# Tuning a minibinder against a DUF2147 protein

The starting design is a helical minibinder of 73 residues, and modelling finds no settled way for it to sit on its target, a bacterial DUF2147 domain-containing protein.

Target sequence: MKKIFTFILLMASLMGTAFSQNALNEKGDNIIGIYLGTQGEDQFKAQFTKQNDGTYQCQIIWLEKDRDANGNKLLDVKNPDKSLRNVPCDQIVVISGLKYDAEKQRWGDTKIYDPQRGIKAKVTGEFTKDGQLKLRGSVLGIGESVYWKKIK

Starting binder: EEEDYEELIEVIEELYEQLKRRVEENGANARALMLLDKVRYLKHQLKEKKGGIDEAKKEMREILRAFLKMHRQ

Structure prediction before any mutation:
């Protein structure tokens, strides 16, 4: 005998998820929040905030693997800006100046910084139908997409 | 056309600095040195505007793919 409560809860969850996907792309401030992502087998958390000039910034706020084999904090040693090479990897600003395009209903017009490679790539962002933030970084048409789960 | 050269030069200079730093800090291996030599040559060709832009883009993509594979993690 199935429990009616369990069935109703499952249906409501699925319907809510599907509708929230499209609405998230309708407003630039919907990118504000904390996201869970993966890099290889390790997890990290990134936070989007809105800046005074109306653009968005994304900063790493937590890394599952934040130390090397010797127990030392991982630092942003490959950063092209020498003044930022002592920043701990769990505090790196990876996106600055991100703009929302209301016509296209997506974020872009800036670059994302990859601390593992020490390079920047053009970035676009949009929410998928299942509510993940898709970020595509590209250089000369060669790109990767990552999918971050909004957790707050 | 000139915008394409500027983009390629920007990318190649970033790759050159990262490869040079890798060799200096982590020690050279044959693949890193070979890739660094390819980047030096292409950087020179781009600054002299030698060869076709499409061929330069194709070679840059190959170099970039090799660089990205080196830092897969």
């Amino acid at each position: 005998m199935k429990k009616i409560f369990t069935f109703i809860l499952l249906m409501a969850s699925l319907m809510g998820t599907a509708f929230s996907q499209n609405a998230l792309n309708e407003k630039g401030d919907n990118i504000i929040g904390i996201y869970l992502g993966t890099q290889g087998e390790d997890q990290f958390k990134a936070q989007f905030t809105k800046q005074n000039d109306g653009t968005y910034q994304c900063q790493i706020i937590w890394l599952e693997k934040d130390r090397d084999a010797n127990g030392n904090k991982l630092l942003d040693v490959k950063n092209p800006d020498k003044s930022l090479r002592n920043v701990p990897c769990d505090q790196i600003v990876v996106i600055s100046g991100l703009k929302y395009d209301a016509e296209k209903q997506r974020w872009g017009d800036t670059k994302i910084y990859d601390p593992q490679r020490g390079i920047k790539a053009k970035v676009t962002g949009e929410f998928t139908k299942d509510g993940q933030l898709k970020l595509r970084g590209s250089v000369l048409g060669i790109g990767e997409s990552v999918y971050w789960k909004k957790i707050k | 056309e000139e915008e394409d050269y500027e983009e390629l030069i920007e990318v190649i200079e970033e790759l050159y600095e990262q490869l040079k730093r890798r060799v200096e800090e982590n020690g050279a291996n044959a693949r890193a040195l070979m890739l660094l030599d390819k980047v030096r040559y292409l950087k020179h060709q781009l600054k002299e505007k030698k060869g076709g832009i499409d061929e330069a883009k194709k070679e840059m993509r190959e170099i970039l793919r090799a660089f990205l594979k080196m830092h897969r993690q």

All structures here are predicted, and effects on binding are computed from them rather than measured. Each mutant is built from and compared with the template, meaning the best design so far. Residues belong to the binder unless identified as the target's.

## R21E and R65D

Is the R21E/R65D mutant a stronger binder than the starting template? No, it is predicted to be weaker. Arginines in helices 1 and 3 become acidic, making the binder more negative. Neither design docks reliably, so contacts cannot explain the loss.

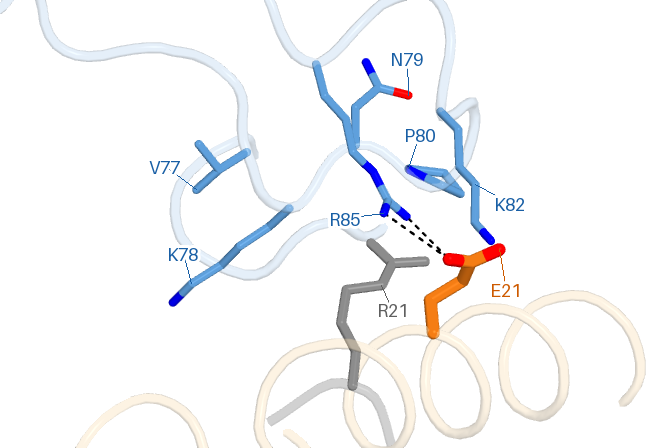
R21E with target K78, N79 and R85; close-ups show the old side chain in gray, the new in orange and target residues in blue. Only one of the repeated predictions is pictured each time, with dashes for its possible hydrogen bonds; only those that persist from model to model count as bonds in the text.

## R72A and Q73L

Does the binder hold the target better with R72A and Q73L? No, predicted binding is about the same. The tail trades polar side chains for nonpolar ones, and the binder's placement remains uncertain. Neither replacement is kept.

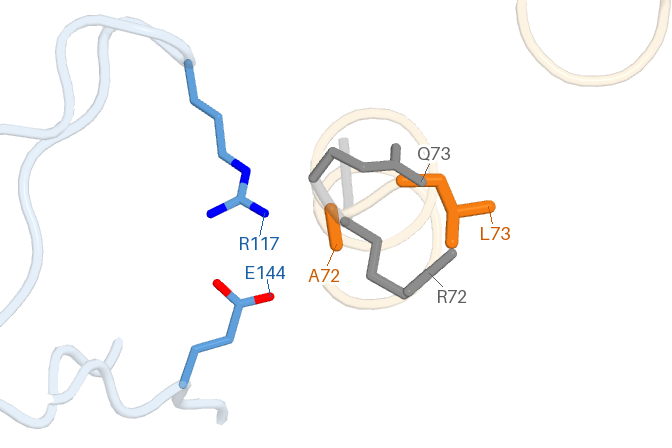
R72A and Q73L with target R117 and E144, the old binder overlaid on the new pose.

## L64D

What happens to binding in the L64D mutant? It is expected to fall. Aspartate is charged and a poorer helix former than leucine, which might unsettle helix 3, but there are no dependable contacts to consult.

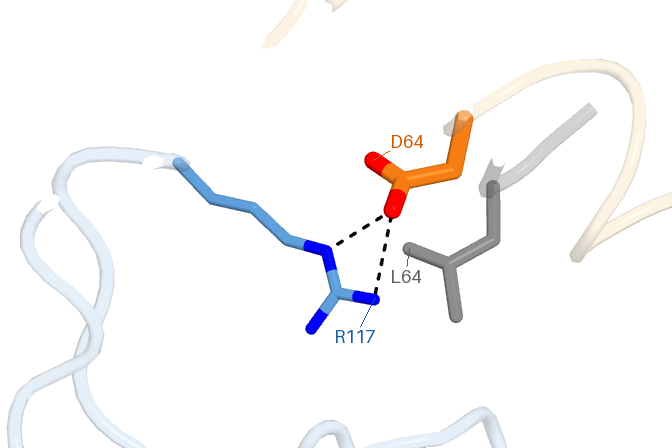
L64D with target R117, the old binder overlaid on the new pose.

## E14K

Is the E14K mutant a stronger binder than the template? No, it is modelled as weaker. This charge reversal in helix 1 leaves the binder without a clear site, so the cause is unknown.

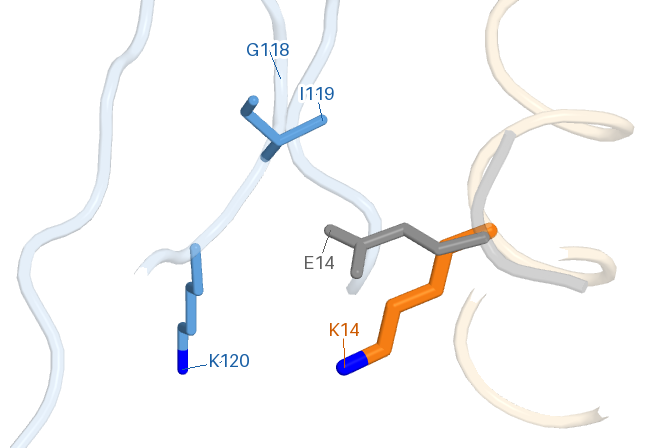
E14K with target G118, I119 and K120.

## R61N

Does the design bind better with R61N? No, the prediction is worse. A long, positive side chain in helix 3 becomes short and neutral, with no trustworthy interface to explain the result. The starting design remains the template.

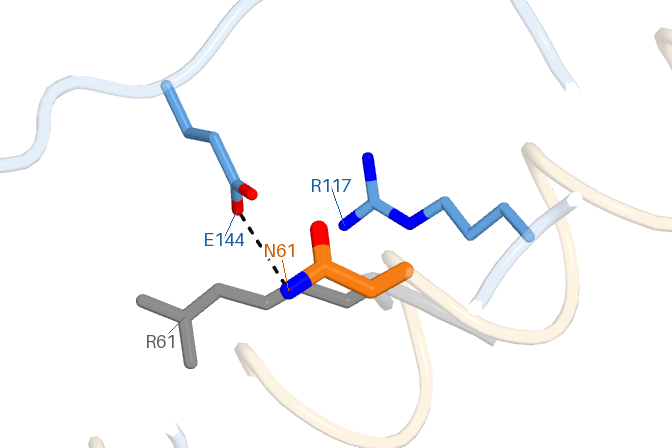
R61N with target R117 and E144, the old binder overlaid on the new pose.

## E14Q and L64F

What happens to binding with E14Q and L64F? It is predicted to rise sharply, and the binder now takes a definite position. In helix 1, Q14 rests against target I119 and hydrogen-bonds to the backbone of target K120. In helix 3, F64 meets target I119, V139 and I142.

A broad aromatic ring plausibly suits this hydrophobic patch, while glutamine's amide can both donate and accept hydrogen bonds. The replacements arrive together, so neither earns sole credit. Both enter the template.

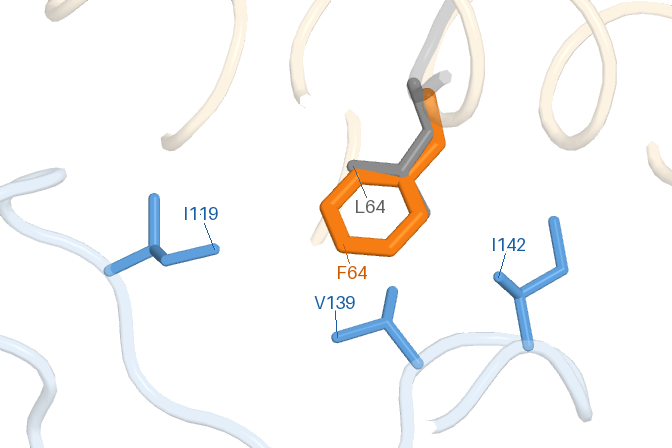
L64F with target I119, V139 and I142.

## L8F and R65K

Is the L8F/R65K mutant a stronger binder than this template? No, it is computed to be weaker. F8 touches target L140 as leucine does, and K65 takes over arginine's contact with target I142. With the partners unchanged, the contacts do not explain the decline.

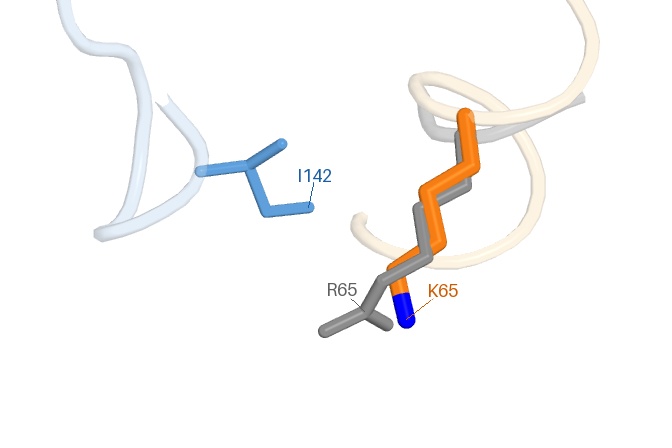
R65K with target I142.

## Q14E and Q18L

Does the binder grip the target better with Q14E and Q18L? No, it is predicted to do far worse, and its placement becomes uncertain. In the template, Q14 hydrogen-bonds to the target backbone at K120, and Q18 does so at target K78 and G118. Leucine's side chain cannot form such bonds and charged glutamate cannot donate them, so either replacement could be responsible.

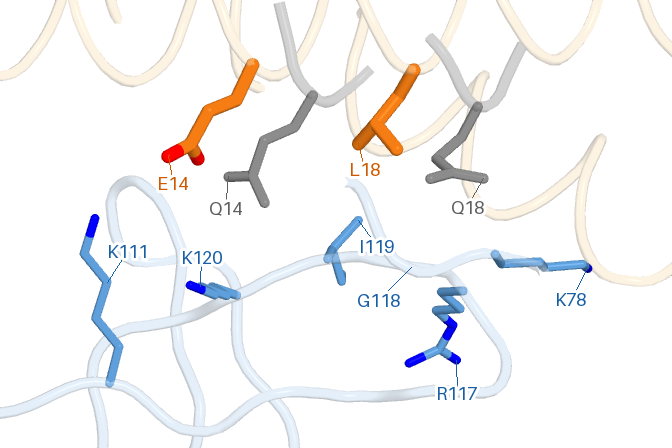
Q14E and Q18L with target K78, G118, I119 and K120.

## E7R and F64E

What happens to binding in the E7R/F64E mutant? Predicted binding drops steeply, and no clear docking remains. E7 forms a salt bridge with target K122, which arginine would probably repel. F64E puts a charge where the ring meets target I119, V139 and I142. Both look costly, and the template stands.

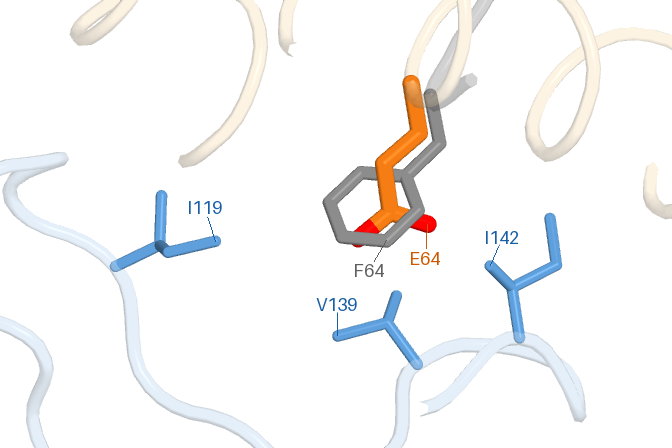
F64E with target I119, V139 and I142, the mutant overlaid on the template's pose.

## Q18R and M60F

Is the Q18R/M60F mutant a stronger binder than the template? Yes, it is predicted to be stronger. R18 gives up glutamine's backbone hydrogen bonds and lies along target K78, G118 and I119. Where M60 reaches only target L140, F60 also reaches V139, perhaps covering the hydrophobic patch more fully.

Elsewhere, E7 gains contact with target L140, and the L68 backbone hydrogen-bonds to target R117. Both replacements carry forward, their separate contributions unknown.

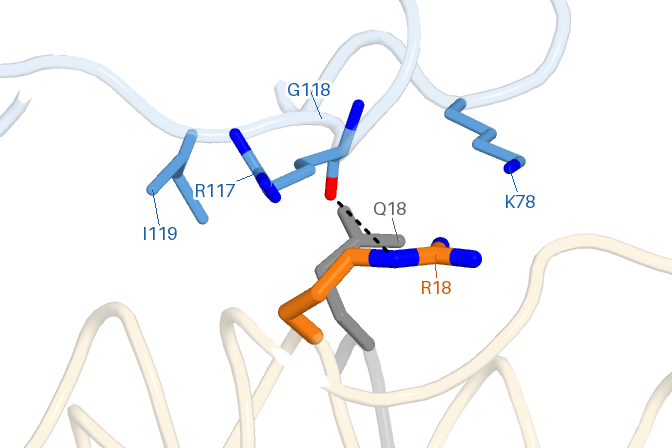
Q18R with target K78, R117, G118 and I119.

## R18Q and L68I

Does the design bind better with R18Q and L68I? No, modelled binding is worse. Q18 regains its hydrogen bonds but lacks arginine's packing against target K78 and I119. I68 still touches target R117 without the backbone hydrogen bond, and R22 now lies near the similarly positive target K78. Any of these shifts could contribute.

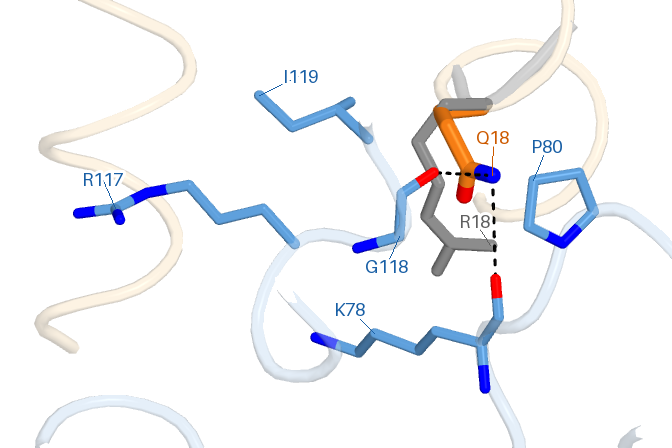
R18Q with target K78, G118 and I119, the old binder overlaid on the new pose.

## E17F and R72D

What happens to binding with E17F and R72D? It is expected to stay put. Position 17 has no consistent contact before or after. R72 has none either, and D72 only grazes target K78 and Q116. Both positions appear peripheral in this template, which is retained.

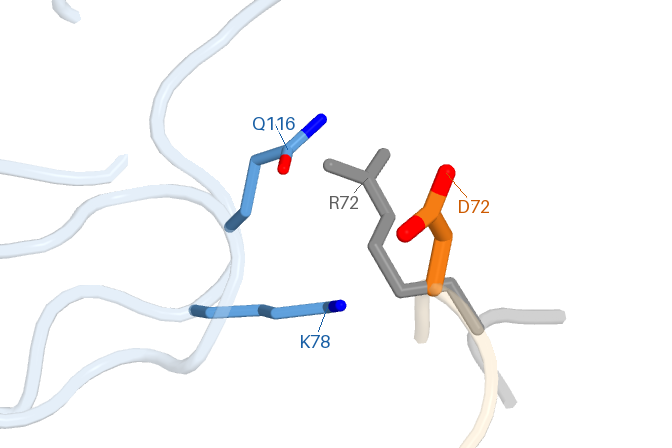
R72D with target K78 and Q116.

## F67L

Is the F67L mutant a stronger binder than the template? No, it is predicted to be far weaker and no longer settles on the target. F67 lies against target R117 and I119, and an aromatic face can suit both arginine's flat, charged group and a hydrocarbon side chain. Leucine is also hydrophobic, so this lone replacement suggests that the ring's size or shape matters.

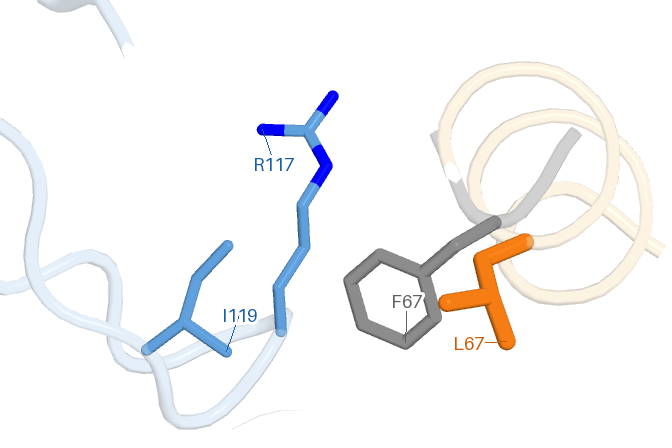
F67L with target R117 and I119.

## R18K and F64M

Does the binder hold on better with R18K and F64M? No, the prediction is much worse, with no reliable arrangement. Lysine keeps the charge but lacks arginine's broad tip near target K78, G118 and I119. Methionine offers target I119, V139 and I142 a flexible chain in place of a ring. Shape may matter at either position or both.

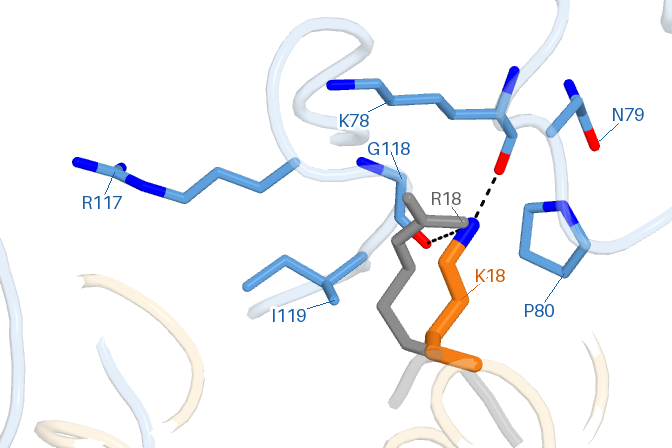
R18K with target K78, G118 and I119.

## L8R and R61H

What happens to binding in the L8R/R61H mutant? Computed binding falls a long way, and the docking becomes unclear. L8 only brushes target L140, whereas R61 lies across target L140 and I142 and hydrogen-bonds to the L140 backbone. Histidine may be too short for this role, and R8 would bring a charge near a hydrophobic surface.

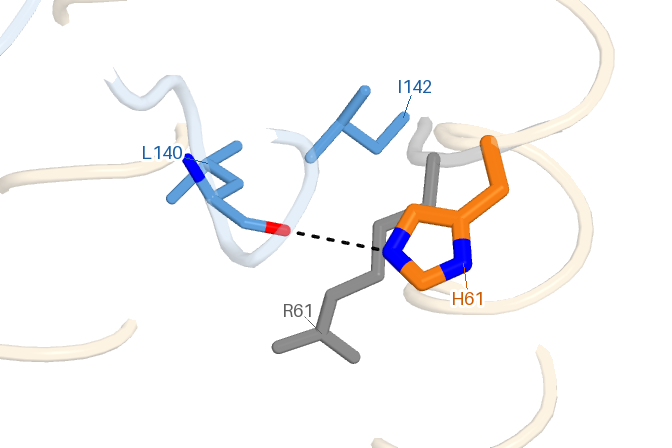
R61H with target L140 and I142.

## R21K and R61E

Is the R21K/R61E mutant a stronger binder than the template? No, it is modelled as far weaker, without a defined position. R21 hydrogen-bonds to the backbone of target V77 and K78, despite lying against the positive target R85. Lysine may not reproduce that geometry, and glutamate cannot replace R61 as a donor to the target L140 backbone.

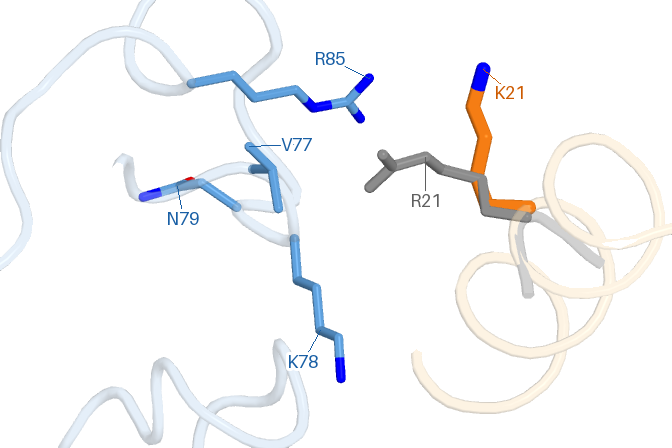
R21K with target V77, K78, N79 and R85.

## R21K and L68D

Does the design bind better with R21K and L68D? No, it is expected to bind far worse, and its placement is again unresolved. Aspartate might seem a natural partner for target R117, but it removes the leucine resting against that residue. R21's backbone partners may also be lost. Since R21K has not appeared alone, its share is uncertain.

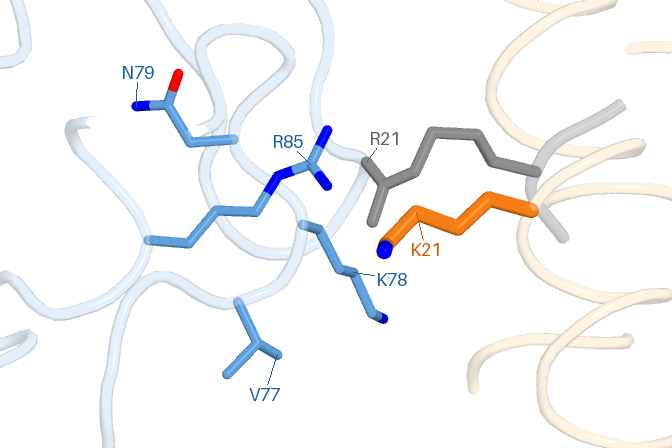
R21K with target V77, K78, N79 and R85.

## E10V and L68Y

What happens to binding with E10V and L68Y? It is predicted to go down. Y68 preserves the contacts with target R117 and adds packing and a hydrogen bond with target E144. Meanwhile, E10's salt bridge to target K111 gives way to a glancing touch from valine. That loss may outweigh the additions, though tyrosine could carry its own cost. The template is unchanged.

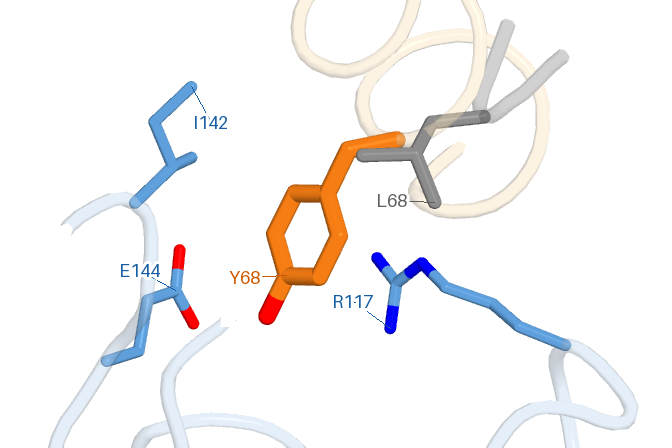
L68Y with target R117, I142 and E144.

## V11G

Is the V11G mutant a stronger binder than the template? Yes, it is computed to be stronger. V11 presses against target V139 and L140, while G11 scarcely reaches V139. Its neighbors gain, however: D4 meets target L140, and E7 adds contact with target V139 and a hydrogen bond to the target L140 backbone.

Glycine usually destabilizes helices, but here removing the side chain may let helix 1 sit closer. The replacement is kept.

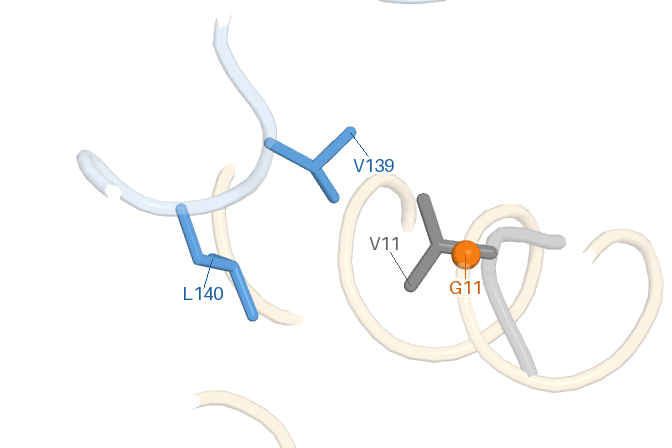
V11G with target V139 and L140.

## V11G, E14Q, Q18R, M60F and L64F together

The best design overall carries these five replacements. It has a confidently modelled interface and is predicted to bind far better than the starting design.

Final binder: EEEDYEELIEGIEQLYERLKRRVEENGANARALMLLDKVRYLKHQLKEKKGGIDEAKKEFREIFRAFLKMHRQ

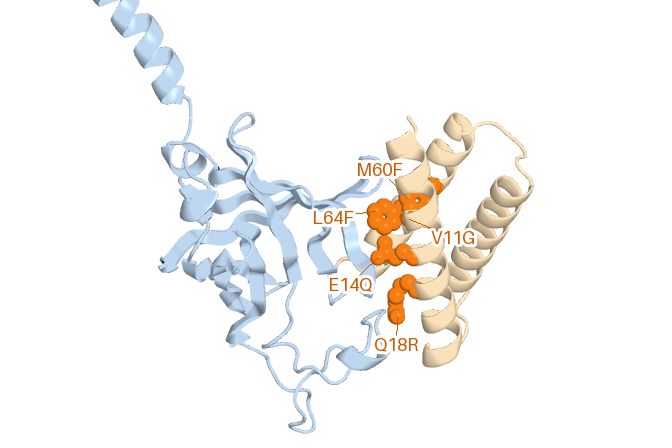
The final complex, with the target in pale blue, the binder in pale orange and side chains changed from the start as orange spheres.

The predictions favor an aromatic face on helix 3, with F60, F64 and F67 covering target I119, V139, L140, I142 and nearby R117. F67 has the clearest individual support, since the other rings arrive alongside second replacements. Around them, the favored design keeps the long R61 reaching the target L140 backbone, and L68 against target R117.

On helix 1, the predictions favor glycine over valine at position 11, surrounded by polar side chains with specific partners. Acidic E7 and E10 pair with target K122 and K111. Q14 bonds to the target backbone at K120, R18 lies along target K78, G118 and I119, and R21 now bonds to the backbone of target V77 and N79.

The same predictions argue against trading the rings for aliphatic or charged side chains, removing those salt bridges, or assuming that lysine can stand in for arginine, although most of these warnings rest on paired replacements. They also favor judging the interface as a whole, since giving up contact at one position can let its neighbors fit better.